The starting design is a 94-residue minibinder against the ferrous iron transporter FeoA-like domain-containing protein from a Planctomycetota bacterium. All structures and outcomes here are computed, and none has been checked by experiment.

Target sequence: MSPSEPSLATLALNHRGIVREVVGNGAAADRLRELGLTRGTSVELLRQAPFGGPMIFSLRGYQLCLRPTEAAKVLVGLSTSPQ

Starting design: MEVILKVPNEDGSYIIVDVDMAAQKENENRILVDAIVDIPEEKDSPANNQLLLEYKKGKKIKAKWVLGEGKLTEEQKKIVTEKIVEIAKKEFLQ

Co-folded model of the target and the binder:
């Protein structure tokens, strides 16, 4: 059994992911794509509140807050470690 | 931190607004507070209502709504902003 696919929800603090795709075809997925979460975008996790609070990401010069359930819909390939 | 707010509609009724907010100290002179602001009508539309507060030491708090295409009216945004600023002052800014 494979572990969960990497997503923005699985990033470690100060790690980056490169967006591969947003899962789904509904309004929520479309909104995530409109926010710039499109294939090839580099996204860094800056901070996360404990126990399922908001995750704050950095992309293209601005910050975006997502809940973990929303972030889980954004699949990534890991680019590099934060060093 | 999660906060529940009652926010009036124009007709005198209220909606329940769920706010997830988090503070980040950039340095002793600058604090950022990010808030996800949800209303029931928008449960399927992530990031419609986000509020960013910036505190710089010695200056009044700046607040702006970012990336928002949400359904909060301008009056409701004003009320939510005031409530979130008060909470942030108490919890993060002393």
């Amino acid at each position: 059994m494979s572990p969960s696919e990497p997503s923005l929800a699985t990033l470690a603090l100060n790690h980056r992911g490169i967006v591969r795709e947003v899962v789904g075809n509904g309004a929520a997925a479309d909104r995530l794509r409109e926010l710039g979460l499109t294939r090839g975008t580099s996204v860094e996790l800056l901070r996360q509140a404990p126990f399922g609070g908001p995750m704050i990401f950095s992309l293209r010069g601005y910050q975006l807050c997502l809940r973990p359930t929303e972030a889980a819909k954004v699949l990534v390939g890991l680019s590099t470690s934060p060093q | 931190m999660e906060v529940i707010l009652k926010v009036p509609n124009e007709d005198g009724s209220y909606i329940i607004v769920d706010v997830d907010m988090a503070a980040q100290k950039e340095n002793e002179n600058r604090i950022l507070v990010d808030a996800i602001v949800d209303i029931p009508e928008e449960k399927d539309s992530p990031a419609n209502n986000q509020l960013l507060l910036e505190y710089k030491k010695g200056k009044k708090i700046k607040a702006k709504w970012v990336l928002g295409e949400g359904k909060l009216t301008e009056e409701q945004k004003k009320i939510v902003t005031e409530k979130i600023v008060e909470i942030a002052k108490k919890e993060f800014l002393q």

The binder lays its strands across target R47, P54, I56 and C65, with binder D20 and D38 forming salt bridges to target R67. A binder loop carrying P46 sits against the target's helical residues A28, R31, L32 and E70.

Trial 1 is Q24F+D34Y+N48H+Q50N. Binder Q24 rests on target R47 and D34 on target I56 and C65, while N48 hydrogen-bonds to target R31 and Q50 to the target C65 backbone. Which way does predicted affinity move?

Result: Sharply upward, and all four edits carry forward. F24 spreads over target R47, Q48, A49 and I56. Y34 hydrogen-bonds to target R47 and Q63, H48 leans on target R31, and N50 keeps the backbone bond. Binder E26 also pairs with target R47. The aromatic rings probably cover this strand surface better, though no edit is tested alone.

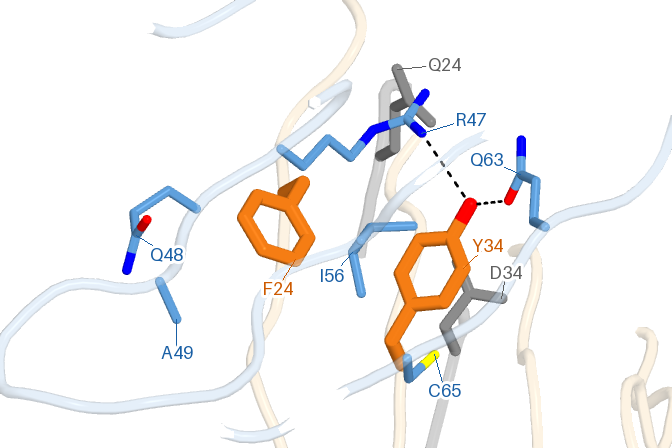
D34Y and Q24F beside target R47, Q48, A49, I56, Q63 and C65, with old side chains gray, new ones orange and target residues blue. Dashes in these pictures mark polar contacts in a single prediction; the text counts only contacts that most of the models share.

Trial 2 is I31T+P46F+V66L. Binder I31 has no lasting contact, V66 grazes target Q63, and P46 nestles among target A28, R31, L32 and E70. What does this do to the modelled interaction?

Result: Nothing notable, so the edits are dropped. F46 retains only target A28 and E70, while L66 brushes target Q63 and C65. A new salt bridge from binder D18 to target R67 may offset the loop's losses.

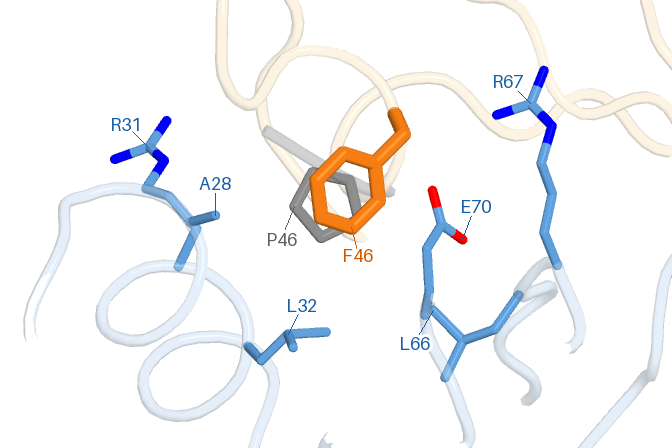
P46F near target A28, R31, L32 and E70.

Trial 3 is L32K+D38Q+S45P+A47L. Binder L32 skims target R47, D38 pairs with target R67, S45 skims the helix around target A28, and the A47 backbone bonds to target R31. Is this variant expected to keep, gain or lose binding?

Result: It is likely to lose binding. L47 reaches target A28, R31 and L32, but Q38 reduces a salt bridge to a hydrogen bond, and binder Y34 lets go of target R47. Those losses may outweigh the added contact.

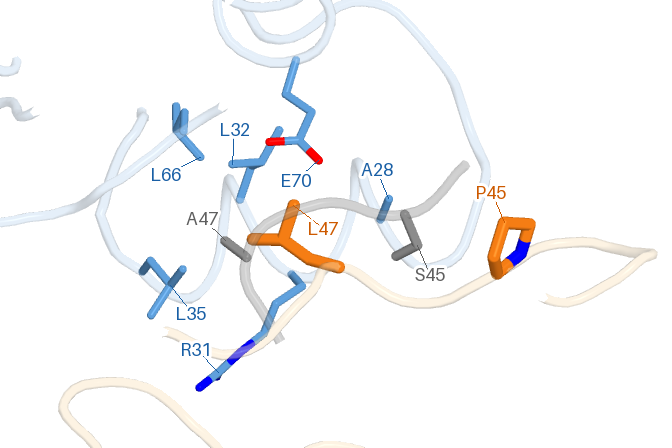
A47L and S45P near target A28, R31, L32 and L35, with the old binder laid onto the new pose.

Trial 4 is L32I+P46I+A47G+Y55F. Binder P46 and A47 both make backbone bonds to target R31, L32 grazes target R47, and Y55 has no stable contact. Is the target predicted to be held more firmly than by the best design so far?

Result: No, far less firmly. Neither I46 nor G47 bonds to target R31, and I32 and F55 make no lasting contact. Removing proline while adding glycine plausibly leaves the loop too flexible.

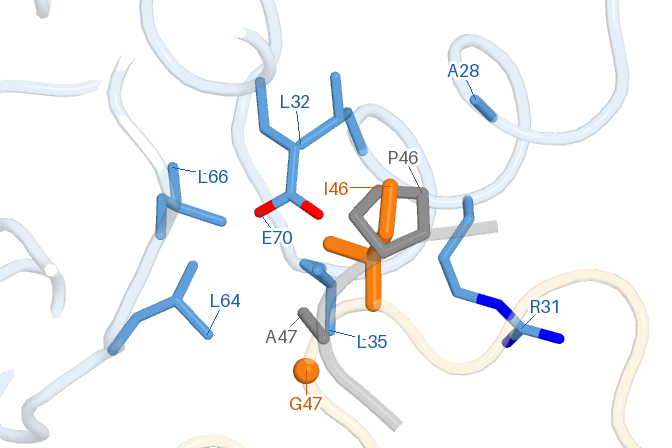
P46I and A47G among target A28, R31, L32, L35 and E70.

Trial 5 is P46F+L67V+E69L. Binder P46 sits against the target helices, L67 touches target L35 and L64, and E69 has no regular partner. What is the predicted effect on complex formation?

Result: It is essentially unaffected, and the edits are set aside. F46 keeps target A28 and R31, V67 meets target Y62 and L64, and L69 finds target R31, E34 and L35. Binder A47 loses its bond to target R31, so gains and losses may cancel.

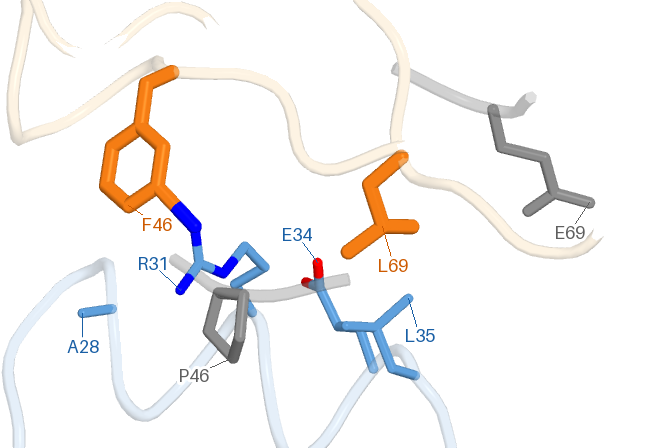
P46F and E69L by target A28, R31, E34 and L35, with the old binder overlaid on the new pose.

Trial 6 is P46F alone, replacing the proline that touches target A28, R31, L32 and E70. In which direction does computed affinity go?

Result: Downward. F46 touches only target E70, and the loop's backbone bonds to target R31 disappear. Compact, rigid proline seems to fit better, and companion edits may have masked this cost in trials 2 and 5.

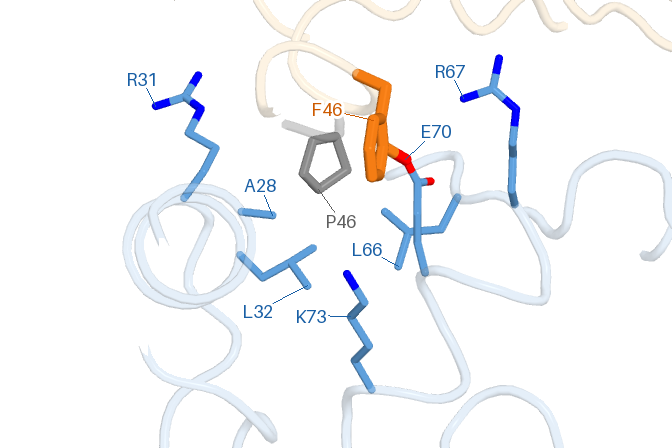
P46F with target A28, R31, L32, E70 and K73.

Trial 7 is A22R+F24M+N50K. Binder A22 lightly touches target A49 and P54, F24 covers the patch around target R47, and N50 bonds to the target C65 backbone. How does the predicted interaction respond?

Result: It loosens greatly. No reliable placement of the binder emerges, so contacts cannot explain the result. Added positive charge may suit this arginine-bearing surface poorly, but that is conjecture.

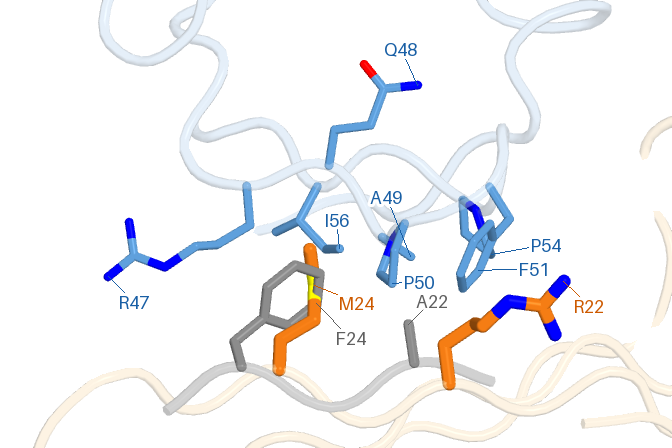
F24M and A22R with target R47, Q48, A49, P54 and I56.

Trial 8 is D20N+Y34A+P46F. Binder D20 pairs with target R67, Y34 hydrogen-bonds to target R47 and Q63, and P46 fits against the target helices. Should we expect binding to be kept, gained or lost?

Result: A large loss is expected. N20 touches target R67 without a salt bridge, A34 reaches only target P54 and I56, and F46 misses target R31. Several anchors weaken together, which probably explains the size of the drop.

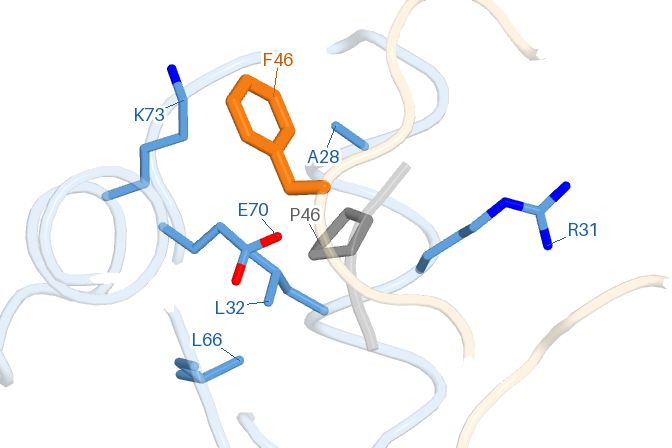
P46F beside target A28, R31, L32 and E70.

Trial 9 is F24H+N50T+L67Y. Binder F24 lies over target R47 to A49 and I56, N50 bonds to the target C65 backbone, and L67 meets target L35 and L64. Does the modelled grip become firmer than that of the best design so far?

Result: No, much weaker, and the binder shifts position. Y67 gains a hydrogen bond to target R31, but H24 moves to target P50 and T50 loses the backbone bond. Binder E26 and Y34 lose their bonds to target R47, suggesting that the strands sit less well.

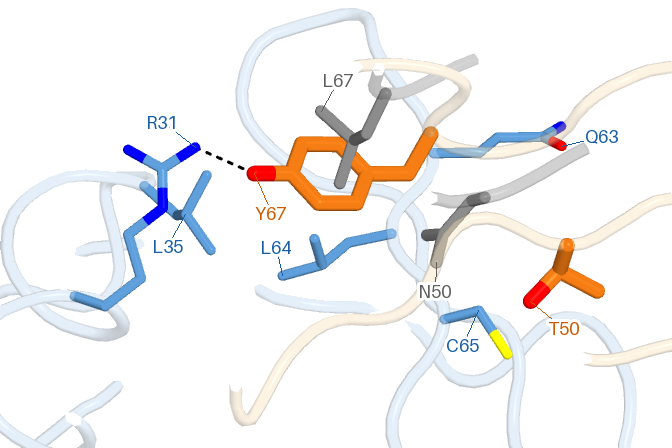
L67Y and N50T near target R31, L35, L64 and C65.

Trial 10 is L32I+Y34D+A47G+H48L. Binder L32 brushes target R47, Y34 spans target R47, I56, Q63 and C65, and A47 and H48 engage target R31. What is predicted for complex formation?

Result: It is disfavoured. D34 forms a salt bridge with target R47 but gives up target Q63 and C65. The G47 backbone bonds to target E70 instead, while L48 stays on target R31. A charge pair apparently cannot replace tyrosine's broad coverage, though the other edits may contribute.

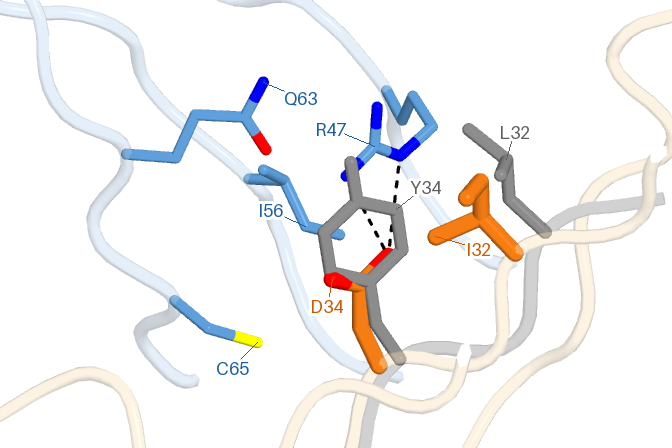
Y34D and L32I with target R47, I56, Q63 and C65.

Trial 11 is D18E+A47M+V66I+L67H. Binder D18 and V66 skim target R67 and Q63 respectively, A47 bonds to target R31, and L67 rests on target L35 and L64. Where does predicted affinity move?

Result: It stays put, and nothing carries forward. M47 lies against target R31 and H67 adds target Y62, while the loop's backbone bonds to target R31 go. E18 and I66 contribute little contact, so this looks like an even exchange.

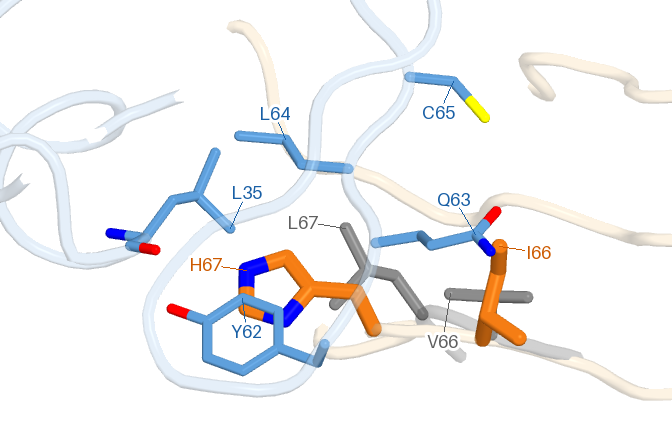
L67H and V66I by target L35, Y62, Q63, L64 and C65.

Trial 12 is D44M, at a loop residue that only grazes target A28. What happens to the computed interaction?

Result: It loosens. M44 merely brushes target A27, while binder P46 loses its bond to target R31 and its contact with target L32. The aspartate may help by shaping the loop.

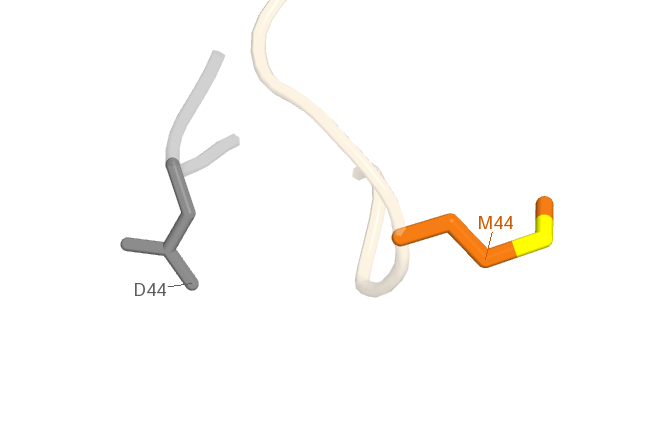
D44M with the old binder laid onto the new pose and no target residue close enough to be drawn.

Trial 13 is L67V, at the leucine lying against target L35 and L64. Is binding expected to hold, rise or fall?

Result: It is likely to rise, and V67 carries forward. Valine touches the target only lightly, but binder A47 now reaches target L35 and binder E69 forms a salt bridge with target R31. The shorter side chain may let its neighbours settle closer.

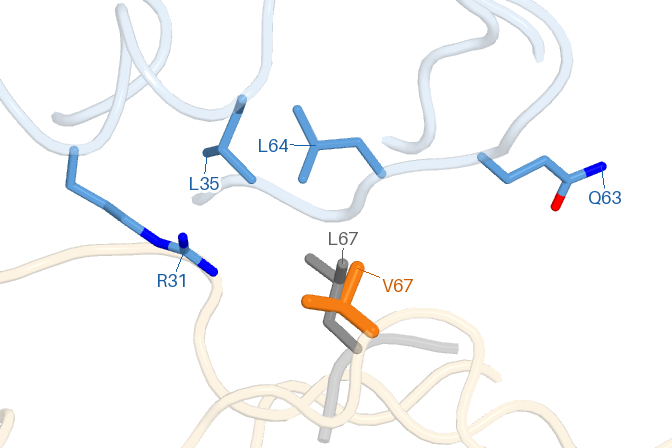
L67V near target R31, L35, Q63 and L64.

Trial 14 is R30E+V66L+G68A. Binder R30 and G68 have no persistent contacts, and V66 skims target Q63. Is the target predicted to be bound more firmly than by the best design so far?

Result: Yes, more firmly, and all three edits are kept. L66 sits against target Q63 and binder E69 adds contact with target R31, although binder F24 leaves target I56. E30 and A68 still make no lasting contact, so any help from them is probably indirect.

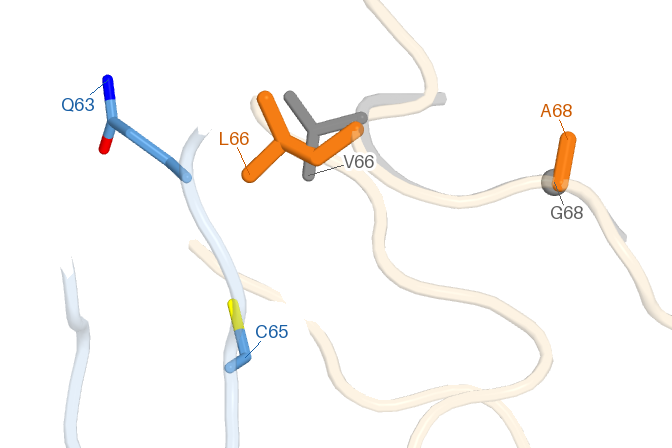
V66L and G68A beside target Q63 and C65.

Trial 15 is L32N+A47K+V67Q. Binder L32 grazes target R47, A47 engages target R31 and L35, and V67 lightly meets target R31 and Y62 to L64. How is complex formation predicted to fare?

Result: It is strongly disfavoured. Q67 bonds to the target Q63 backbone, but K47 hardly reaches target R31, perhaps because like charges repel. N32 has no stable contact, and binder Y34 loses target R47, as it did alongside L32K.

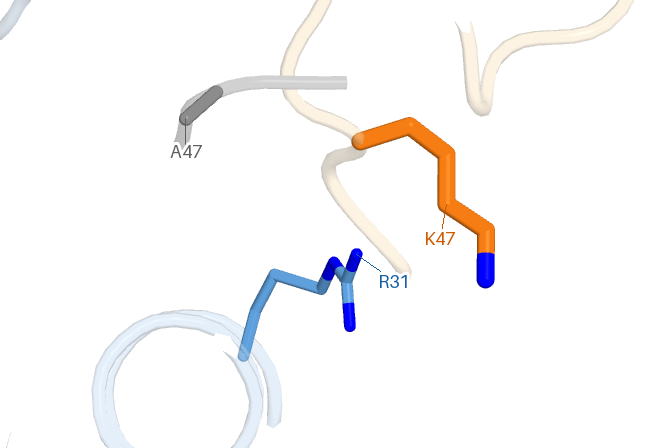
A47K near target R31, with the old binder superimposed on the new pose.

Trial 16 is F24V+S45D+P46Y+E69D. Binder F24 covers target R47 to A49, S45 and P46 face the helix around target A28, and E69 pairs with target R31. Which way does modelled affinity turn?

Result: Steeply downward. V24 keeps only target A49, D45 loses contact, and Y46 gives up target L32 and E70. D69 retains the salt bridge, but the loop's backbone bonds to target R31 vanish. Both the strand and the loop probably fit worse.

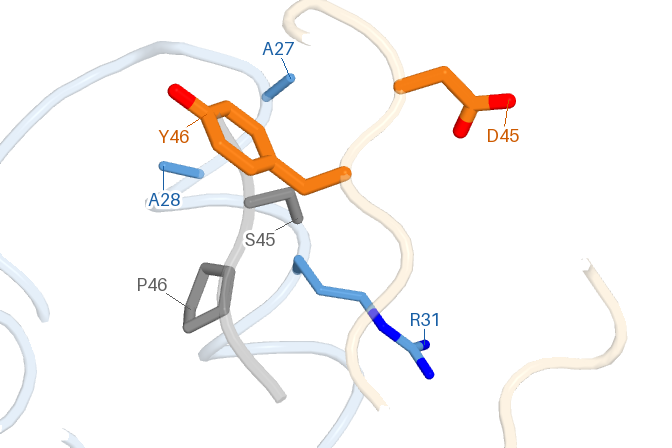
P46Y and S45D by target A27, A28 and R31, with the old binder laid onto the new pose.

The best design overall comes from trial 14 and carries Q24F+R30E+D34Y+N48H+Q50N+V66L+L67V+G68A. It is predicted to bind far better than the starting design, with a confidently modelled interface.

Final design: MEVILKVPNEDGSYIIVDVDMAAFKENENEILVYAIVDIPEEKDSPAHNNLLLEYKKGKKIKAKWLVAEGKLTEEQKKIVTEKIVEIAKKEFLQ

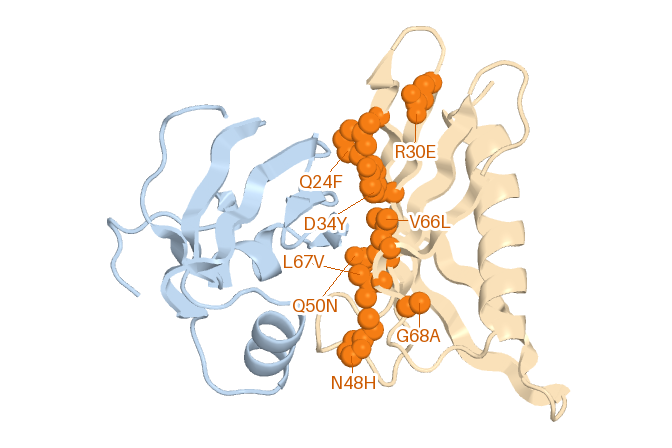
The whole final complex, with the target pale blue, the binder pale orange and side chains that differ from the start as orange spheres.

On the target's strands, the predictions favor aromatic coverage: binder F24 over target R47 to A49, and Y34 bonding to target R47 and Q63. Binder I36 and L66 add nonpolar contact, and N50 bonds to the target C65 backbone. Acidic side chains complement the target's arginines, with binder D20 and D38 at R67, E26 at R47 and E69 at R31.

Against the target's helices, the predictions favor a compact loop that keeps binder D44, P46 and A47, with H48 on target R31 and a small valine at binder position 67. They discourage a bulky replacement for P46 or methionine for D44. On the weaker evidence of combined edits, they also discourage losing either aromatic ring, neutralizing D20 or D38, or placing glycine or lysine at binder position 47.